# Tuning a minibinder against a clostridial Stage 0 sporulation protein A homolog

The target is the Stage 0 sporulation protein A homolog from Clostridia.

Target sequence: MLNNKKILIVEDSRTIRLQIKIMLEHEGATVVEAGSEWGMLSKIEEFGIAVDLIIMDLVLHNEDGLKLIENLKMNPKYNNIPIIILTEKVALDSILEAKKLSIKCYLKKPVKKLELINRINSVLNISDIEA

Starting binder sequence: MRYIVLVEIYTKDRRALARGERELERLSRLPEFRSLRVRVEPDEDPRRPDGSPTAVLEGVIPLRDLRRLIREVRRFARREGLEKDVTINRIPFD

Structure prediction before any mutation:
């Protein structure tokens, strides 16, 4: 369950964003959406460090998602926010560049709910089992 | 069987966009579409301050209601000459 988690989705496809939003809200998360670099920066300024996780597509219109990640990691205010990369089995080069940025979590499109939730739990160190 | 549906209307014709938004709102108030929500998504690119927003109808509905929704939206689009300005996407939900 993702109760009290605020997750920022950065994806230019409204269809994919809606799919992910519905999956996350069903698990109790608060979802913030952005379709571009400009939208992402606006939402980060508005919500600040309250964002617990960013899910980001590597390909955003005329923008390179890895460059956006690099910029986030250079900002001490936001560099600790975990990032999950969405990929469409994009060229291996994109995956290697993500490794240079110390991004350890990726999801392949199309996004499956169970895989998404398991990956988020892993990144956020959330266990569904409590003693 | 239920589907995630996304209906988008984007046009620089402001009057047509307003009529489109009103039609989506009308549809969202019908009982069979009450699970759907209407929103207006602004253009996020600050280099284009005169960019047109997108009217969006989205949510989860059963297949039978999805088929009806598609017919209603396409009828509206034909009536208004907006066939190329309307996009309908659907994804199985369960």
């Amino acid at each position: 369950m993702l109760n009290n988690k605020k997750i920022l989705i950065v994806e230019d496809s409204r269809t994919i964003r809606l799919q992910i939003k519905i999956m996350l809200e069903h698990e109790g998360a608060t979802v913030v959406e952005a379709g571009s670099e400009w939208g992402m920066l606006s939402k980060i300024e508005e919500f600040g460090i309250a964002v617990d996780l960013i899910i980001m597509d590597l390909v955003l219109h005329n923008e390179d998602g890895l460059k956006l990640i690099e910029n986030l990691k250079m900002n001490p205010k936001y560099n600790n926010i975990p990032i999950i990369i969405l990929t469409e089995k994009v060229a291996l080069d994109s995956i290697l560049e993500a490794k240079k940025l110390s991004i350890k979590c990726y999801l392949k499109k199309p996004v499956k709910k169970l895989e998404l939730i398991n990956r988020i739990n892993s990144v956020l160190n959330i266990s569904d089992i409590e003693a | 069987m239920r589907y995630i549906v996304l209906v988008e209307i984007y046009t620089k014709d402001r009057r047509a966009l307003a009529r489109g938004e009103r039609e989506l709102e009308r549809l969202s108030r019908l009982p069979e579409f009450r699970s759907l929500r209407v929103r207006v998504e602004p253009d996020e690119d600050p280099r284009r301050p005169d960019g047109s927003p997108t009217a969006v109808l989205e949510g989860v509905i059963p297949l039978r209601d999805l088929r009806r929704l598609i017919r209603e939206v396409r009828r509206f689009a034909r009536r208004e000459g907006l066939e190329k300005d309307v996009t309908i996407n659907r994804i199985p939900f369960d």

Every structure and binding effect here is a computer prediction, not a measurement.

## Round 1: Glu41Val

Binder Glu41, on the second strand, lies against target Arg14 and forms salt bridges with it and Arg17. Valine is predicted to weaken binding, so the starting design remains the parent sequence. The variant cannot be placed reliably on the target, probably because a short, neutral side chain offers those arginines no countercharge.

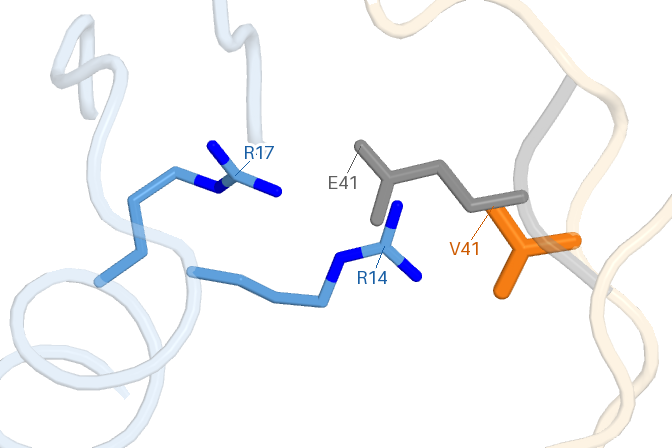
Glu41Val near target Arg14 and Arg17, with the old side chain gray, the new one orange and target residues blue. Throughout, dashed lines are the polar contacts of just the one model drawn; only those that persist from model to model count as bonds in the text.

## Round 2: Asp45Ser

Asp45, in a binder loop, only grazes target Trp38. With serine, the modelled interface deteriorates, and the substitution is dropped. No dependable binding position emerges, which the loss of so faint a contact does not explain.

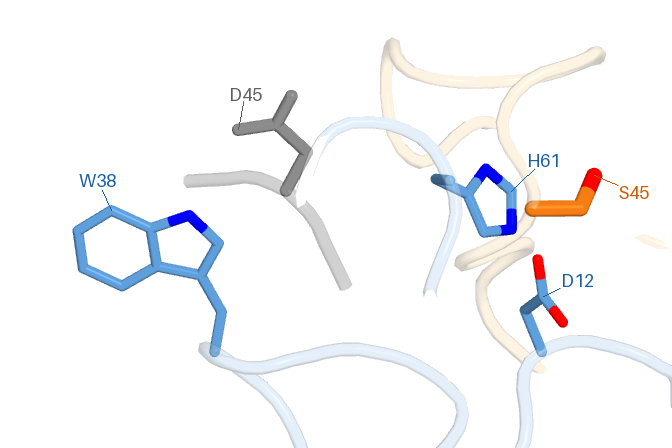
Asp45Ser laid onto the earlier pose, with target Asp12, Trp38 and His61.

## Round 3: Glu58Phe

On the binder's third strand, Glu58 rests against target Leu18. The phenylalanine variant is a better predicted binder and becomes the parent sequence. The ring covers both Leu18 and Ile22, a nonpolar helix surface that likely suits it better than a carboxylate. The pose also shifts: binder Arg37 pairs with target Glu25, and binder Ile4 trades Leu18 for Met23.

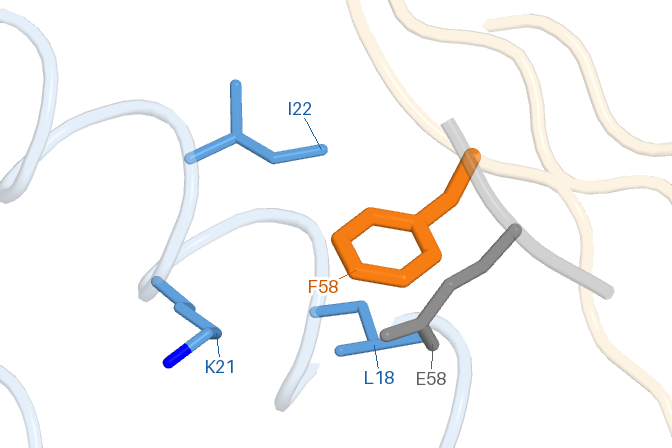
Glu58Phe with target Leu18, Lys21 and Ile22.

## Round 4: Phe93Asp

Phe93, near the binder's C-terminus, touches target Met23, His26 and Lys113. Aspartate is predicted to weaken binding sharply and is not kept. The resulting pose is too uncertain to read, but a small, charged group is presumably a poor replacement for a ring on this patch.

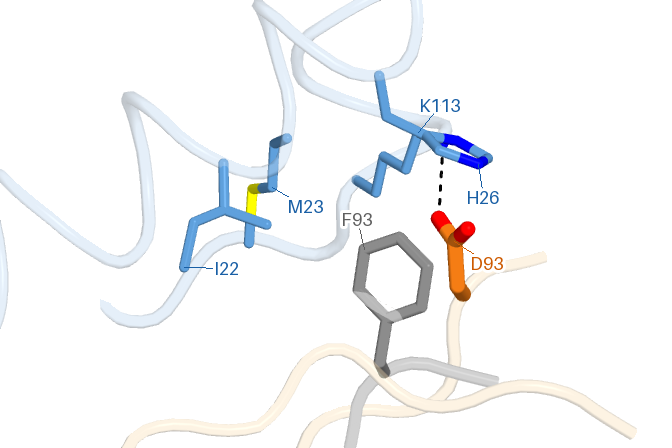
Phe93Asp with target Ile22, Met23, His26 and Lys113.

## Round 5: Glu44Asp

In the current pose, the binder's loop residue Glu44 makes no consistent target contact. Shortening it leaves predicted binding about level, and the parent sequence stands. Asp44 touches target Ala34 and hydrogen-bonds to the Gly35 backbone, while binder Asp45 meets target Ser36. These additions apparently bring little net benefit.

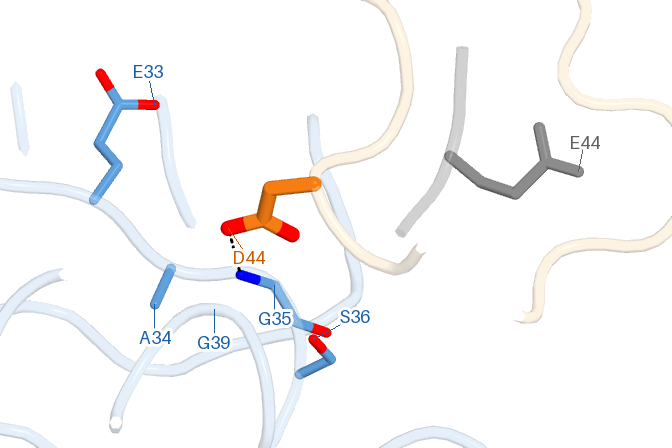
Glu44Asp, with the old binder laid onto the new pose, beside target Glu33, Ala34, Gly35, Ser36 and Gly39.

## Round 6: Asp50Tyr

Asp50 is another binder loop residue with no regular partner on the target. The modelled interface is essentially unchanged by tyrosine, which is not carried forward. The ring finds no partner either, probably because the position is too far away.

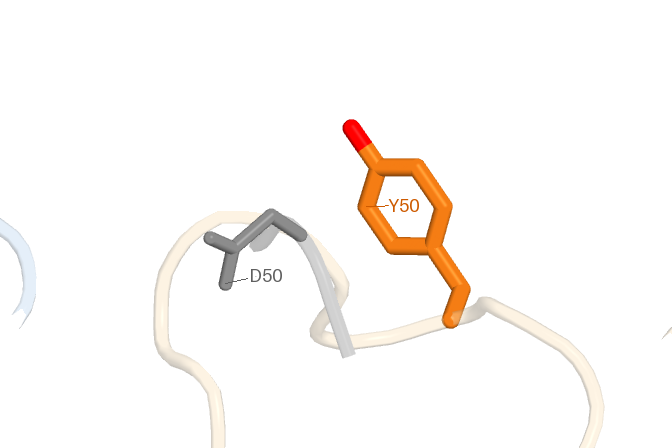
Asp50Tyr, with the old binder laid onto the new pose and no target residue near enough to draw.

## Round 7: Phe93Tyr

This substitution adds a hydroxyl to the binder ring that contacts target Met23, His26 and Lys113. The result is a much poorer predicted binder, so phenylalanine stays. No trustworthy pose is found. The hydroxyl may be awkward to accommodate in this parent sequence, though the contacts cannot show why.

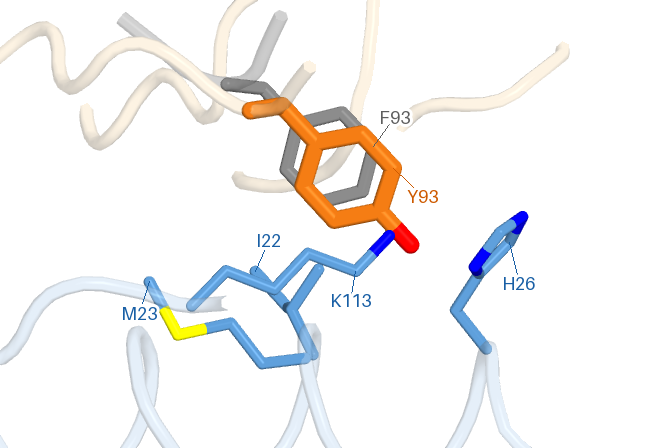
Phe93Tyr with target Ile22, Met23, His26 and Lys113.

## Round 8: Ile4Phe

Ile4, on the binder's first strand, sits against target Gln19, Ile22 and Met23. With phenylalanine the modelled interface improves, giving a new parent sequence that carries Phe4 and Phe58. The ring contacts Leu18, Gln19 and Ile22, plausibly filling out the nonpolar patch it shares with Phe58. Binder Phe93 also reaches Ile22, and binder Leu6 swaps Leu18 for Arg14.

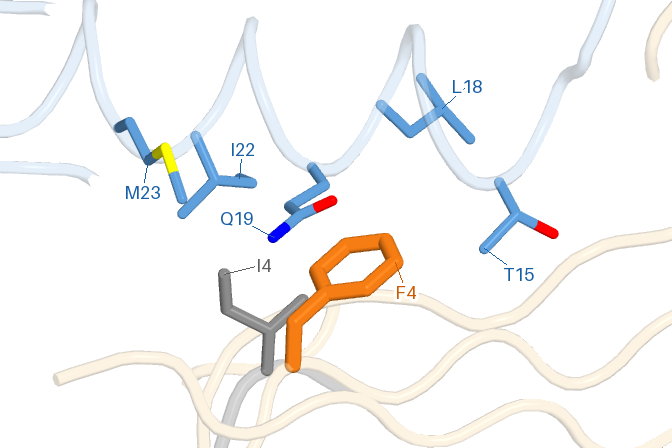
Ile4Phe with target Thr15, Leu18, Gln19, Ile22 and Met23.

## Round 9: Val56Gln

Val56, on the binder's third strand, brushes target Arg14. Glutamine makes little difference to predicted binding and is not adopted. It only skims Arg14 and Leu18, and changes elsewhere may cancel out: binder Leu6 regains Leu18, for example, but binder Glu41 loses its salt bridge to Arg14.

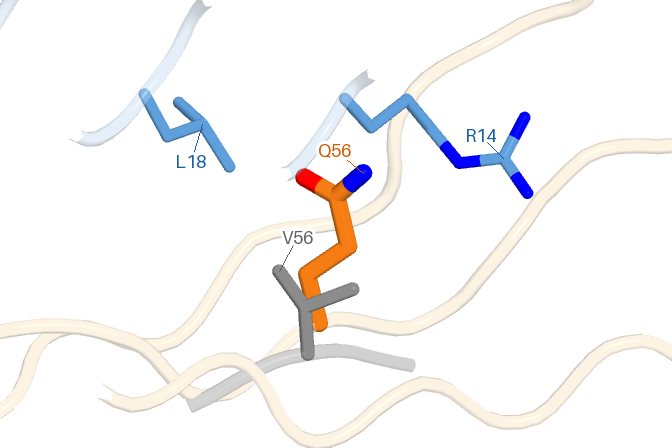
Val56Gln with target Arg14 and Leu18.

## Round 10: Arg48Lys

The binder's Arg48 lies in a loop and has no lasting target contact. Lysine yields a comparable predicted binder, leaving the parent sequence as it is. The new side chain approaches the similarly charged target Arg14, evidently at little cost.

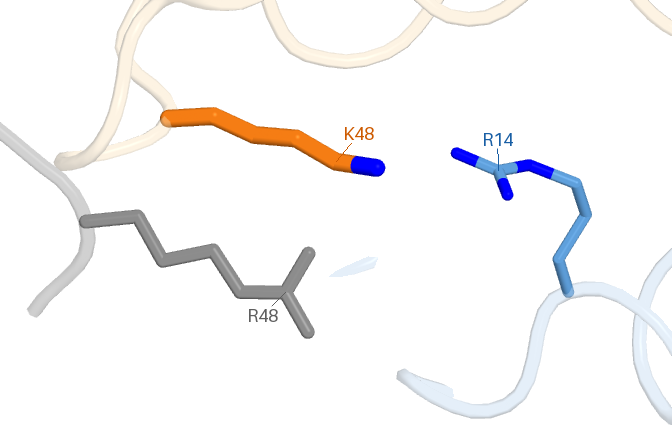
Arg48Lys, with the old binder laid onto the new pose, near target Arg14.

## Round 11: Phe93Tyr

The substitution from round 7 returns, now with Phe4 present and binder Phe93 touching target Ile22, Met23, His26 and Lys113. This time the modelled interface holds steady, and the parent sequence is retained. Tyr93 leans on His26 and hydrogen-bonds to it and Lys113, perhaps offsetting the loss of Ile22 and Met23. Since only position 4 differs between the two backgrounds, Phe4 seems to make the tyrosine tolerable.

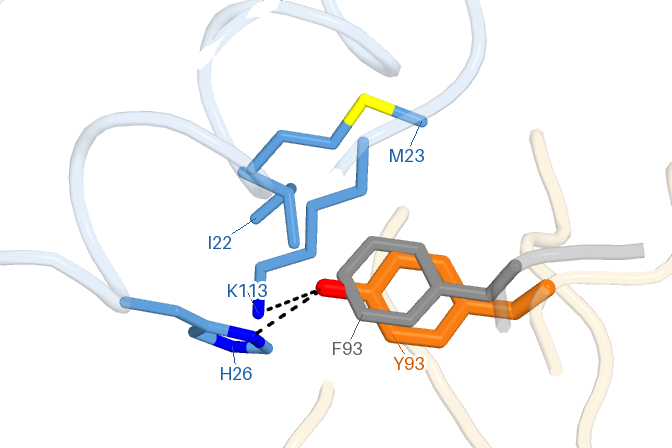
Phe93Tyr with target Ile22, Met23, His26 and Lys113.

## Round 12: Arg39Val

Arg39, on the binder's second strand, forms a salt bridge with target Glu33 but also sits near the positive Lys21. Valine is predicted to weaken binding and is set aside. It makes no sustained target contact, suggesting that the salt bridge is worth more than relief from the nearby like charge.

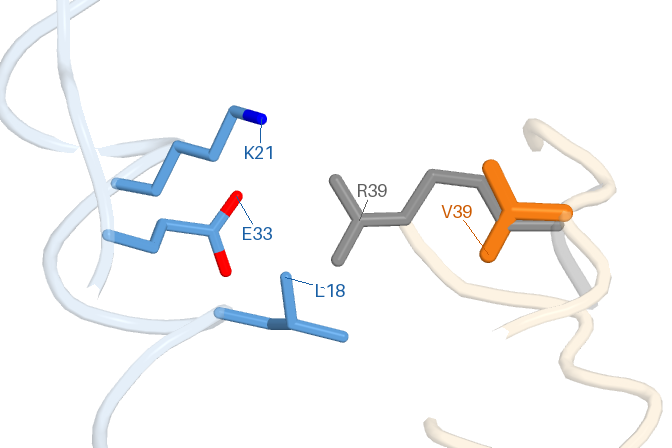
Arg39Val with target Leu18, Lys21 and Glu33.

## Round 13: Glu8Gln + Asp45Leu + Arg47Leu

Glu8, on the binder's first strand, forms a salt bridge with target Arg14, while loop residues Asp45 and Arg47 lightly touch target His61. The modelled interface deteriorates, and none of the substitutions is kept. Gln8 retains a hydrogen bond to Arg14, Leu45 lies against target Asp12, and Leu47 has no stable contact. Losing the charge pair could matter, as could placing leucine beside an acid, but the effects cannot be separated.

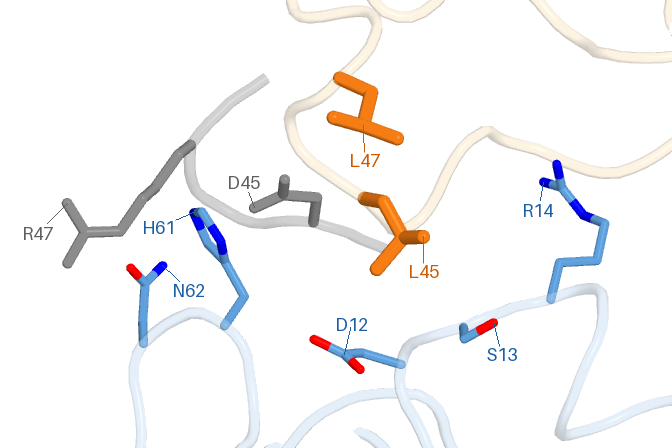
Asp45Leu and Arg47Leu with target Asp12, Ser13, Arg14, His61 and Asn62.

## Round 14: Arg2Asn

At the start of the binder's first strand, Arg2 makes glancing contact with target His26. Predicted binding hardly moves with asparagine, so the parent sequence continues. Asn2 has no steady partner, and the original contact probably contributes little.

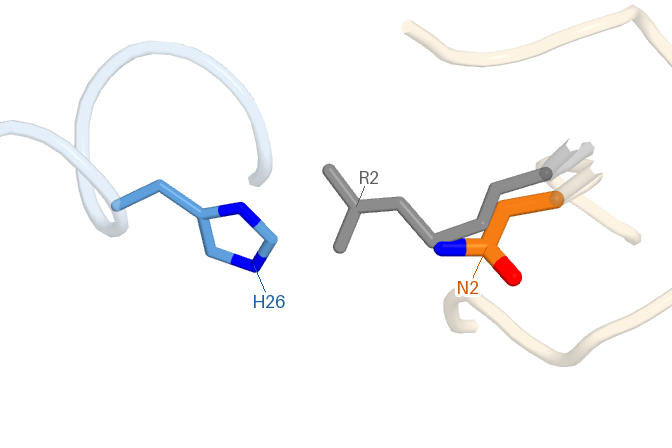
Arg2Asn near target His26.

## Round 15: Pro42Trp + Glu44Asp + Val56Gln

Binder Pro42, in a loop, and Val56 both graze target Arg14, while binder Glu44 just reaches target Gly35. Together the substitutions are predicted to strengthen binding, and all three enter the parent sequence.

Asp44 nestles against target Gly35 and Gly39, hydrogen-bonding to the Gly35 and Ser36 backbone and to the Ser36 side chain. Trp42 has no consistent target contact, and Gln56 skims Arg14 and Leu18. Binder Glu41 gives up its salt bridge to Arg14. A better-seated loop is a plausible explanation, but no single substitution can take the credit: Glu44Asp and Val56Gln were each neutral in earlier rounds, and Pro42Trp is untested alone.

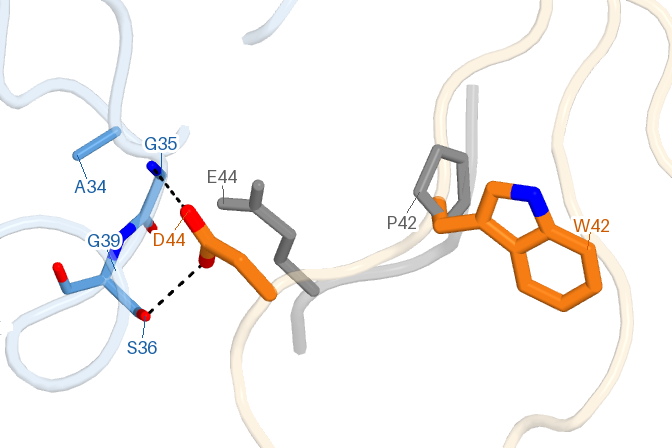
Glu44Asp and Pro42Trp with target Ala34, Gly35, Ser36 and Gly39.

## Round 16: Glu41Asp

Binder Glu41 now rests against target Arg14 and forms a salt bridge with Arg17, close to the target's Glu33. Aspartate makes a far poorer predicted binder and is discarded. Asp41 scarcely reaches either arginine, and binder Asp44 loses some of its hold on target Ser36 and Gly39. Taken with round 1, this suggests that the position needs both negative charge and glutamate's length.

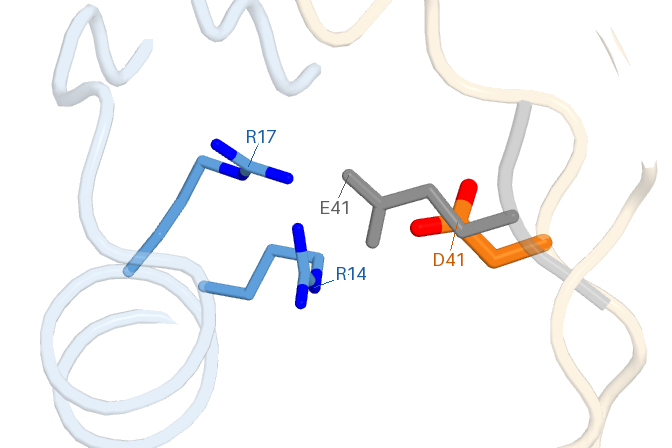
Glu41Asp with target Arg14 and Arg17.

## The best design and what this target wants

The best design comes from round 15 and carries Ile4Phe + Pro42Trp + Glu44Asp + Val56Gln + Glu58Phe. It is a far better predicted binder than the start, with a confidently modelled interface.

Final binder sequence: MRYFVLVEIYTKDRRALARGERELERLSRLPEFRSLRVRVEWDDDPRRPDGSPTAQLFGVIPLRDLRRLIREVRRFARREGLEKDVTINRIPFD

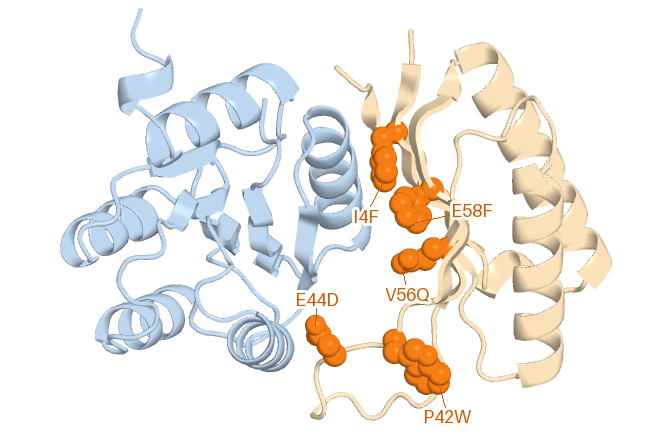
The final complex, with the target pale blue, the binder pale orange and the side chains that differ from the start as orange spheres.

The predictions favor aromatic cover for the target helix around Leu18 and Ile22, supplied by binder Phe4 and Phe58 and flanked by Leu6 and Ile91. Binder Phe93 extends that cover to target Met23 and His26.

Around this patch, they favor complementary charges with enough reach: binder Glu41 for target Arg17 and binder Arg39 for target Glu33. The final model also pairs binder Glu8, Arg37 and Arg47 with target Arg14, Glu25 and Glu63, respectively, though none is tested alone. In the binder's loop, Asp44 hydrogen-bonds to target Gly35 and Ser36, with a benefit seen only alongside Trp42 and Gln56.

The predictions argue against shortening or neutralizing binder Glu41, replacing Arg39 with valine, or replacing Asp45 with serine. At binder position 93, aspartate is disfavored and tyrosine is at best neutral, depending on the background. The substitutions tried at peripheral binder positions 2, 48 and 50 offer no predicted gain.